The target was a bacterial cupin domain-containing protein, with the sequence MKPEIRTEMRGGKGNVELLHILGEDGLNQRGRLFAEITLEPGCSIGYHEHHGESEIFYILQGQGMVSDNGTPVSVKAGDCAICQDGQGHSIENTGNEMLRFMALIIFAGN
The starting binder was a nanobody, its residues numbered here consecutively along the chain, with the sequence QVQLVESGGGLVQAGGSLRLSCAASGITLRSYDVGWYRQAPGKERELVAGIHANVDVTYYADSVKGRFTISRDNAKNTVYLQMNSLKPEDTAVYYCAATSSPYADYEYWGQGTQVTVSS

Co-folded model of the target and the binder:
């Protein structure tokens, strides 16, 4: 699989590398994204909201800062951050090494 | 060339109903996330309702839950917003918007249709 690279994703800084693992088909229409994301030092995914879905970050390597619905939270390897339906979040690599994490988007139940 | 064309707006008394349509050409709406947004004079544009690509997962702003219903007719390449129990505070220009990927900003916007709810 080849990574996708996006620049200034959601109004963030620098490049975001996405290695797509599963999409809607692989998630049996219960979600739309399961990807490994890599951010170089100083790079970020900008603040954005989720609607009809939630997003989970699970940190594999490095350290960073998540805005959890507007509240800054430090994260490091082993940590999990969740953006619930109707909330917003961002993530930035505030460290000196690569920040790598899993991203999972699942659809909200009605 | 991609176009989204809203229709169905108008003047209606409080408590009434309207159905908005967003007809698309140049894309297949089933493959797009589609949202309805509204903007009243002097206010920021706000989400009203949306439907995710390829699935029947819908979502609504709290202010319209139970009153508005979004739906999609794939054969007509059209998304609808059924607006019931309309209130004066629902008065706004309503826009439909579409995006093709989970991380893309909205790629396409319609020109808007005016909804005016009189008391």
Both the interfaces and the binding effects described below come from computation, in which each complex was modelled and the model then scored; none of it was measured.

Trial 1: Y103I

The first substitution, Y103I, fell in CDR3 of the binder. In the modelled starting complex, Y103 lay against the target's M9, L18 and L33, a largely greasy patch, and also formed a hydrogen bond to the target's E55. Y103I scored below the starting design, which therefore remained the best design so far. The new side chain could not be placed with enough certainty to list its contacts. Isoleucine is hydrophobic enough for the patch but has no hydroxyl group, so the loss of the hydrogen bond to E55 probably contributed.

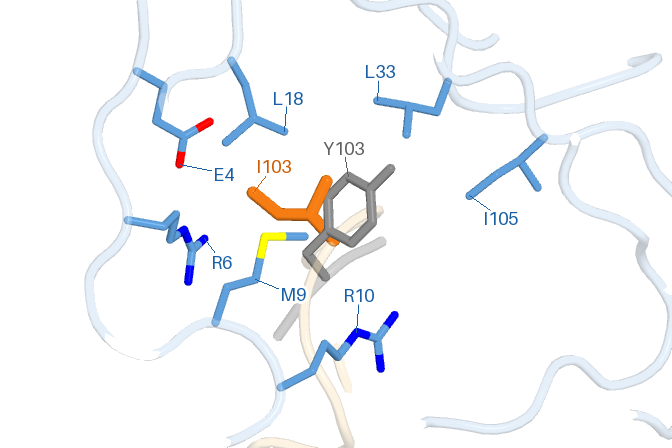
Close-up of Y103I, with the old side chain in gray, the new one in orange and target residues including M9, L18 and L33 in blue. These views use one predicted model apiece and draw its polar contacts as dashes; some don't hold up in repeat predictions, and the text doesn't count them.

Trial 2: Y103F

The same CDR3 position was then given a different side chain, Y103F. The residue replaced was again the tyrosine resting on the target's M9, L18 and L33 and hydrogen-bonded to its E55. Phenylalanine keeps the aromatic ring and removes only the hydroxyl group. This variant, too, scored below the best design so far, and Y103 was retained. The model gave no dependable position for F103, but the change is so small that the missing hydroxyl is the likeliest cause, as a ring alone cannot replace the hydrogen bond to E55.

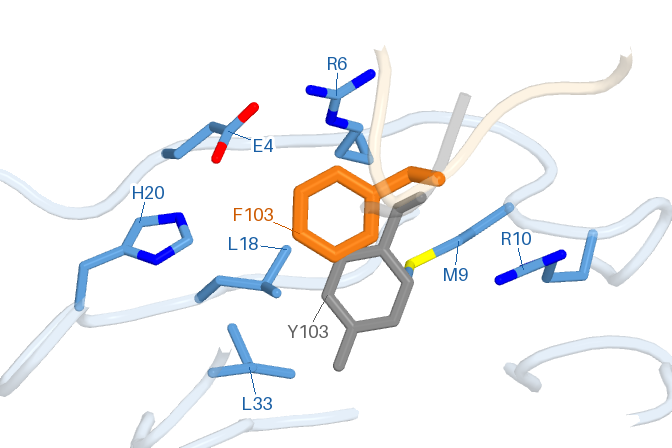
Close-up of Y103F, with the target's M9, L18, L33 and neighbouring residues.

Trial 3: Y59R

Y59R replaced a tyrosine at the end of CDR2. In the best design so far, Y59 packed against the target's H51 and G52, which sit in a loop. The substitution exchanged an aromatic side chain for a long, positively charged one. The result scored below the best design so far and was not carried forward. No contacts could be assigned to R59 with confidence. A plausible reason is that arginine lacks the aromatic ring with which tyrosine covered this small loop surface.

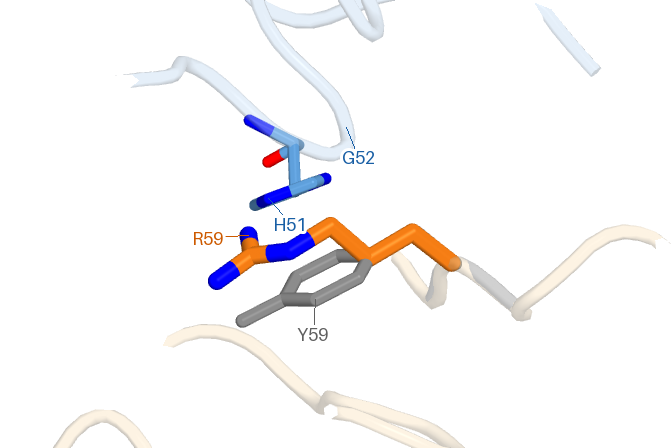
Close-up of Y59R, the variant laid onto the earlier design's pose, with the target's H51 and G52.

Trial 4: S101T

In CDR3, S101 made a hydrogen bond to the target's R6, a strand residue. S101T kept the hydroxyl group that makes such a bond possible and added one methyl group. Even so, the variant scored below the best design so far, and the serine stayed. Where T101 would sit was not clear from the model, so the fate of the bond to R6 is unknown. Since the two side chains share their polar group, the extra bulk of threonine is the likelier source of the loss.

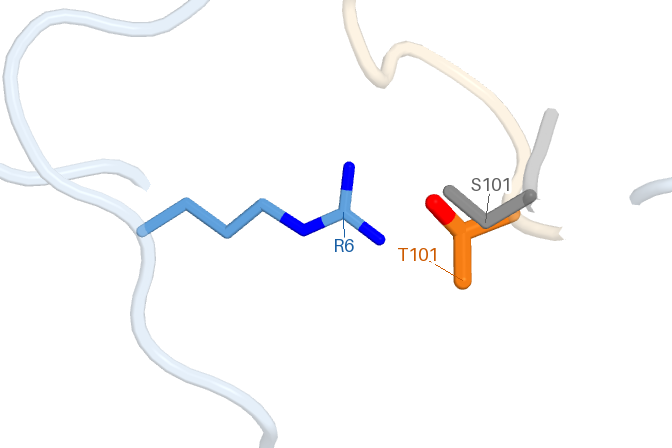
Close-up of S101T, with the target's R6.

Trial 5: T58I

T58I changed a CDR2 residue at the margin of the interface, where T58 made only a glancing contact with the target's N110. Isoleucine is close to threonine in size but has no hydroxyl group. The substitution scored below the best design so far, which was left unchanged. The pose of I58 was too uncertain to interpret. Placing a purely hydrophobic side chain near a polar asparagine may have been unfavorable, though so slight an original contact does little to explain the drop.

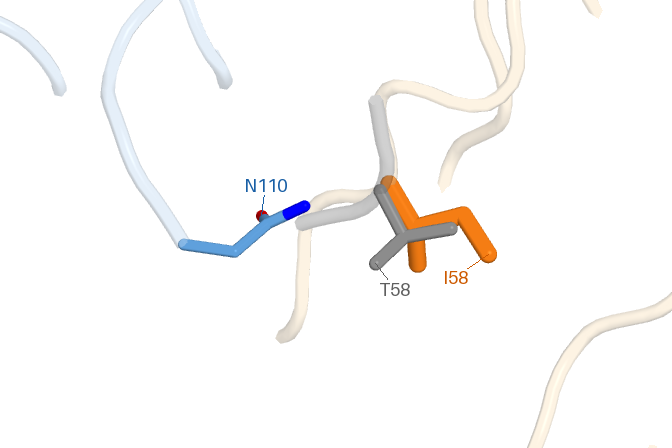
Close-up of T58I, with the target's N110.

Trial 6: Y59L

Position 59 in CDR2 was revisited with Y59L. The tyrosine still packed on the target's H51 and G52, and leucine offered a smaller, uncharged hydrophobic side chain in its place. Y59L scored below the best design so far, so Y59 was kept once more. The model did not settle on contacts for L59. Like arginine at this position, leucine has no aromatic ring, and that shared lack may be what the scores reflect.

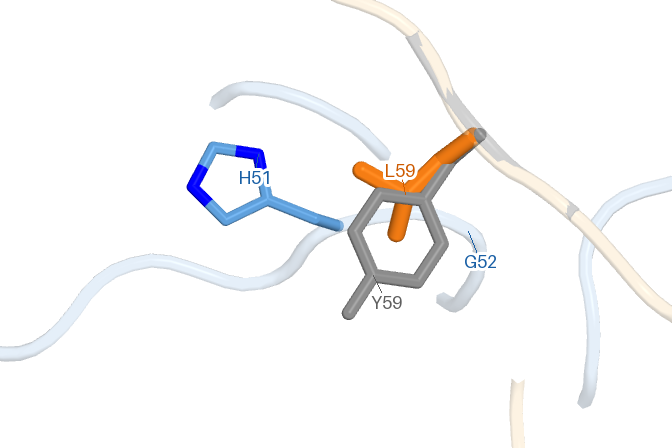
Close-up of Y59L, the variant laid onto the earlier design's pose, with the target's H51 and G52.

Trial 7: N54K

N54, in the middle of CDR2, both hydrogen-bonded to and packed against E24, an acidic residue in a helix of the target. N54K put a positively charged side chain opposite that negative charge. The variant scored level with the best design so far; without a gain, it was not adopted, and N54 remained. The contacts of K54 were not resolved with confidence. One reading is that the attraction expected between lysine and glutamate roughly made up for whatever was lost with the asparagine.

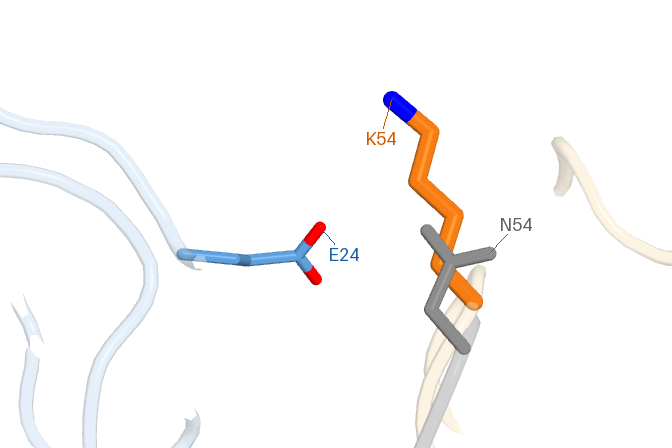
Close-up of N54K, with the target's E24.

Trial 8: T99R

T99 sat in CDR3 without any steady contact with the target. T99R introduced a long, positively charged side chain there. This design scored above the previous best and replaced it, so T99R was carried forward. The direct contacts do not explain the gain: R99 lay close to the target's R10 and R32, which carry the same charge. Elsewhere, however, the binder's H52 now packed on R32, and its D105 formed a salt bridge with R10. These new contacts may have outweighed the repulsion.

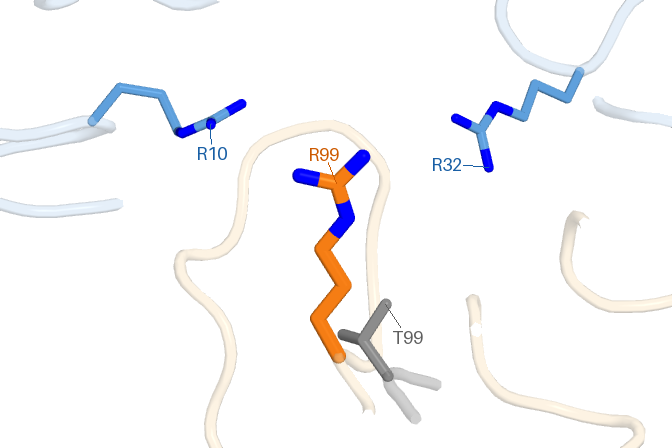
Close-up of T99R, with the target's R10 and R32.

Trial 9: A53S

With R99 in place, A53S altered a small CDR2 residue that only grazed the target's E24 and R32. Serine is barely larger than alanine but adds a hydroxyl group. The variant scored far below the best design so far, and A53 was kept. No reliable contacts were found for S53. The added polar group may have been poorly accommodated, but the faint contacts of A53 do not account for a fall of this size.

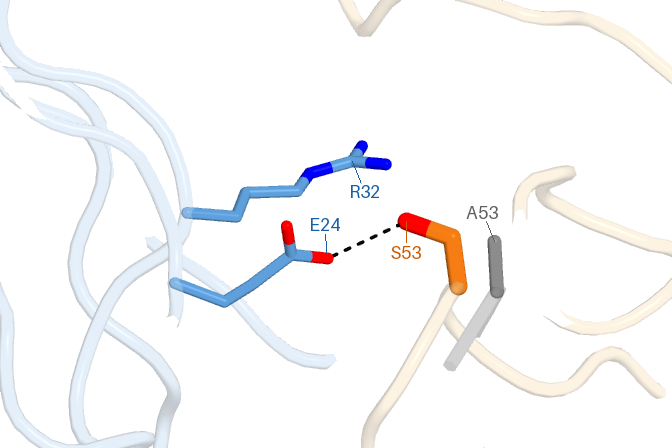
Close-up of A53S, with the target's E24 and R32.

Trial 10: H52F

H52, also in CDR2, was among the busiest binder residues. It packed on the target's R32 and F107, and its side chain hydrogen-bonded to the backbone of H51 and to E53. H52F kept an aromatic ring but removed the polar nitrogens. In this background, which carried T99R alone, the substitution scored far below the best design so far, and the histidine stayed. The model left the placement of F52 unsettled. Phenylalanine's side chain cannot make either hydrogen bond, which probably cost more than its ring could return.

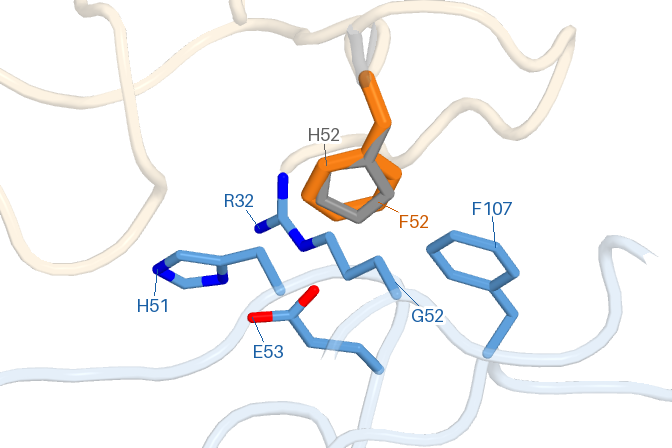
Close-up of H52F, the variant laid onto the earlier design's pose, with the target's R32, H51, G52, E53 and F107.

Trial 11: N54L

N54L returned to the CDR2 residue that hydrogen-bonded to and packed on the target's E24. Leucine is similar in size to asparagine but has no polar group. The outcome was a score far below the best design so far, and N54 was retained. L54 had no well-defined contacts in the model. A hydrophobic side chain can neither hydrogen-bond to the acidic E24 nor offset its charge, which fits both this drop and the level score of lysine at the same position.

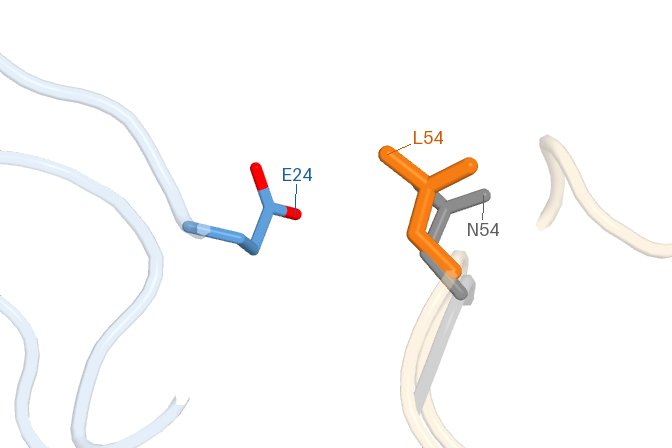
Close-up of N54L, with the target's E24.

Trial 12: V57R

V57, towards the end of CDR2, packed on the target's G52 and on F107, a strand residue. V57R replaced this compact hydrophobic side chain with a long, charged one. The new design scored above the previous best and took its place, so V57R joined T99R. R57 still packed on F107 and now hydrogen-bonded to the backbone of A108 in the target, while the binder's H52 lost its hydrogen bond to E53. The gain may stem from arginine's ability to cover F107 and reach a polar partner as well.

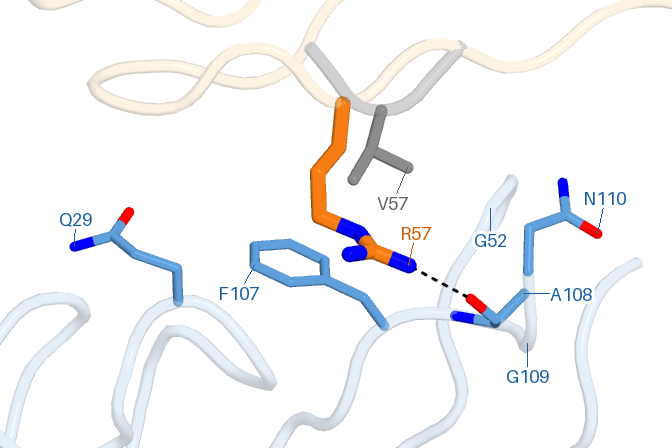
Close-up of V57R, with target residues including Q29, G52, F107 and A108.

Trial 13: V55D

In the design carrying R99 and R57, the CDR2 residue V55 packed on the target's E24 and F107. V55D exchanged this small hydrophobic side chain for a negatively charged one. It scored far below the best design so far, and V55 stayed. D55 could not be positioned reliably. The charges offer a simple explanation: aspartate would be repelled by E24 and would gain little from the aromatic F107.

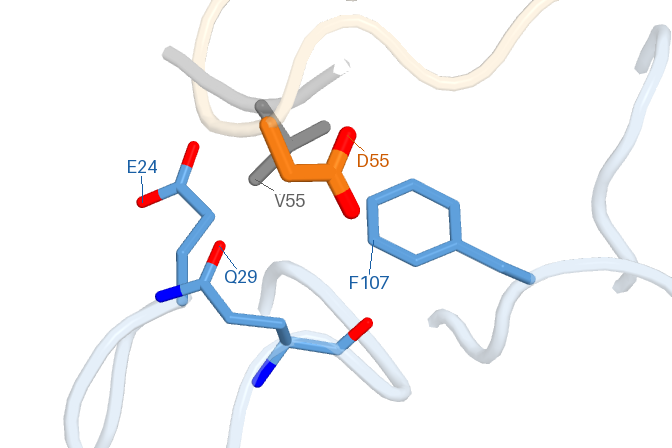
Close-up of V55D, the variant laid onto the earlier design's pose, with the target's E24, Q29 and F107.

Trial 14: D105Q

D105, in CDR3, held a salt bridge with the target's R10, a loop residue. D105Q retained a polar side chain, slightly longer, but removed the negative charge. The variant scored far below the best design so far, so the aspartate was kept. Q105 had no clearly defined contacts. Neutral glutamine cannot form a salt bridge, and losing that attraction to R10 is the probable reason.

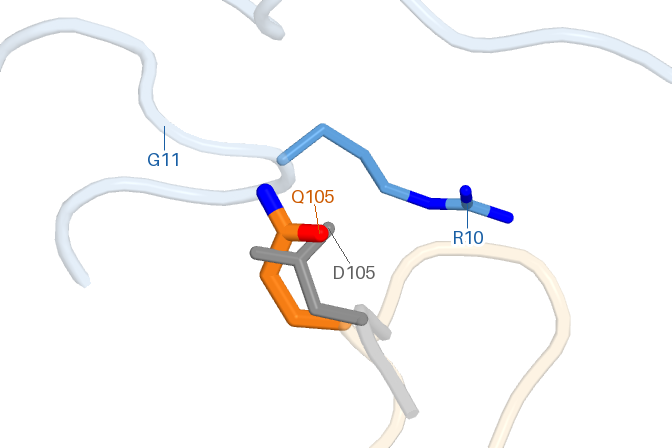
Close-up of D105Q, with the target's R10 and G11.

Trial 15: Y103D

By this stage, the modelled Y103 packed on the target's M9, L18, L33, I37, H48 and E55. It also hydrogen-bonded to E55 and, through its own backbone, to R10. Y103D substituted a short, negatively charged side chain for the large aromatic one. The score fell far below the best design so far, and Y103 remained. The pose of D103 was not trustworthy enough to describe. Aspartate is too small to fill the same space, and its charge suits neither the hydrophobic neighbours nor E55.

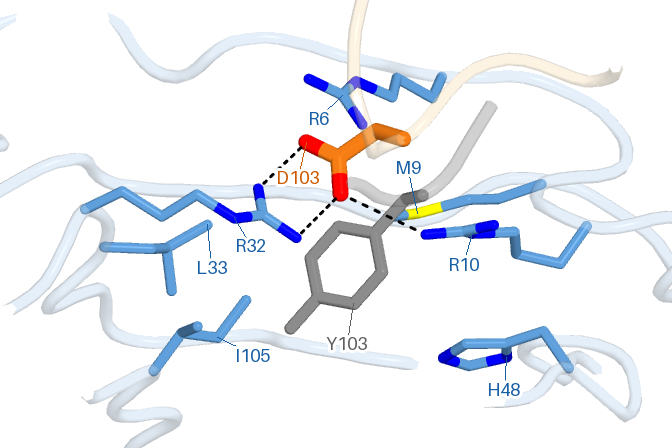
Close-up of Y103D, with target residues including M9, R10, L33 and H48.

Trial 16: D33P

D33 was the one CDR1 residue tested. It formed a salt bridge with the target's R32, which lies in a strand. D33P replaced the acid with an uncharged, conformationally restricted residue. This variant scored far below the best design so far and was set aside. The model showed no definite contacts for P33. Loss of the salt bridge is the most direct explanation, although proline may also have disturbed the loop.

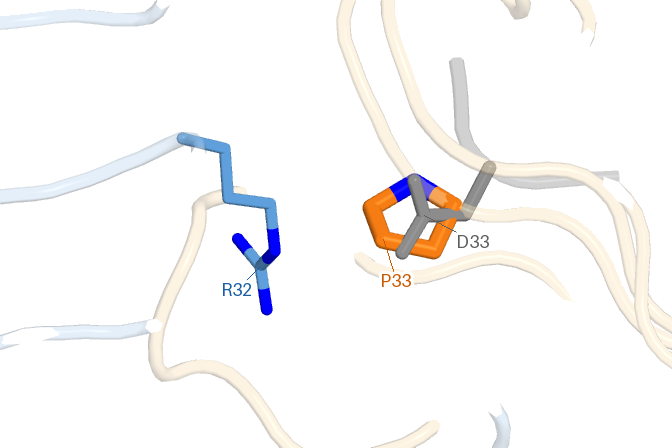
Close-up of D33P, with the target's R32.

Trial 17: H52F

H52F was tried again, now in the design containing both T99R and V57R. Here H52 packed on the target's R32, G52, E53 and F107 and hydrogen-bonded to the backbone of H51, but no longer to E53. This time the substitution scored far above the previous best and was carried forward. F52 packed on the same four residues without the hydrogen bond. N54 no longer packed on E24, and R57 lost its bond to the backbone of A108. The listed contacts therefore do not explain the gain; perhaps, with fewer hydrogen bonds to lose, the more hydrophobic ring was better suited to F107.

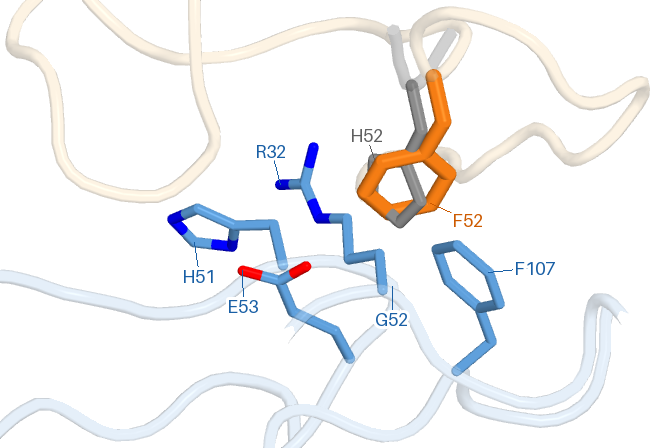
Close-up of H52F in the later background, with the target's R32, H51, G52, E53 and F107.

The best design overall

The best design overall combined T99R, V57R and H52F and scored far above the starting design, though its modelled interface was only moderately certain. Its sequence is QVQLVESGGGLVQAGGSLRLSCAASGITLRSYDVGWYRQAPGKERELVAGIFANVDRTYYADSVKGRFTISRDNAKNTVYLQMNSLKPEDTAVYYCAARSSPYADYEYWGQGTQVTVSS

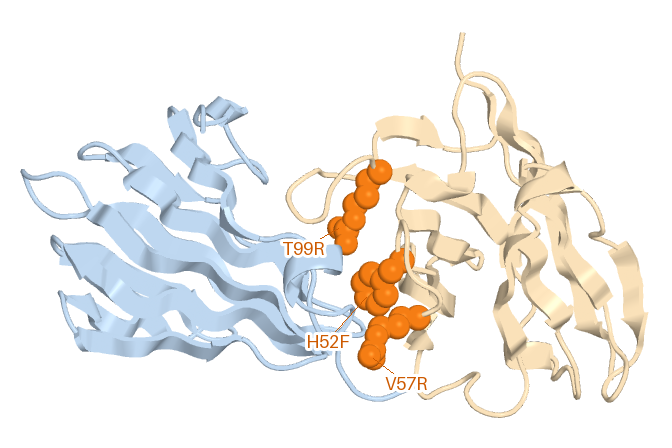
The whole final complex, with the target in pale blue, the binder in pale orange and the side chains that differ from the start as orange spheres.

What this target wants from a binder

The predictions favor a binder that matches the target's charges while covering its hydrophobic patches. In CDR3, position 103 needed a tyrosine: isoleucine, phenylalanine and aspartate all scored lower, which suggests that the ring and the hydroxyl group both matter. Acids at positions 33 and 105 appear valuable opposite the target's R32 and R10, though each was tested with only one replacement. Serine suited position 101, near R6, better than the bulkier threonine.

In CDR2, position 59 favored tyrosine over arginine or leucine against H51 and G52. Position 54, facing E24, called for a polar or positively charged side chain; asparagine and lysine scored alike, while leucine fared badly. Position 55 should stay small and hydrophobic, and an acid there is best avoided. Alanine at 53 and threonine at 58 are also best left alone, although their contacts do not show why.

Arginine was favored at 57, where it covered F107, and at 99, where the benefit may have been indirect, since it sits near the target's own arginines. Phenylalanine at 52 is favored only with a caveat: it scored poorly alongside R99 alone and very well once R57 was also present. That reversal suggests that the value of a side chain here depends on its neighbours, and that a substitution rejected in one background may merit another test in a later one.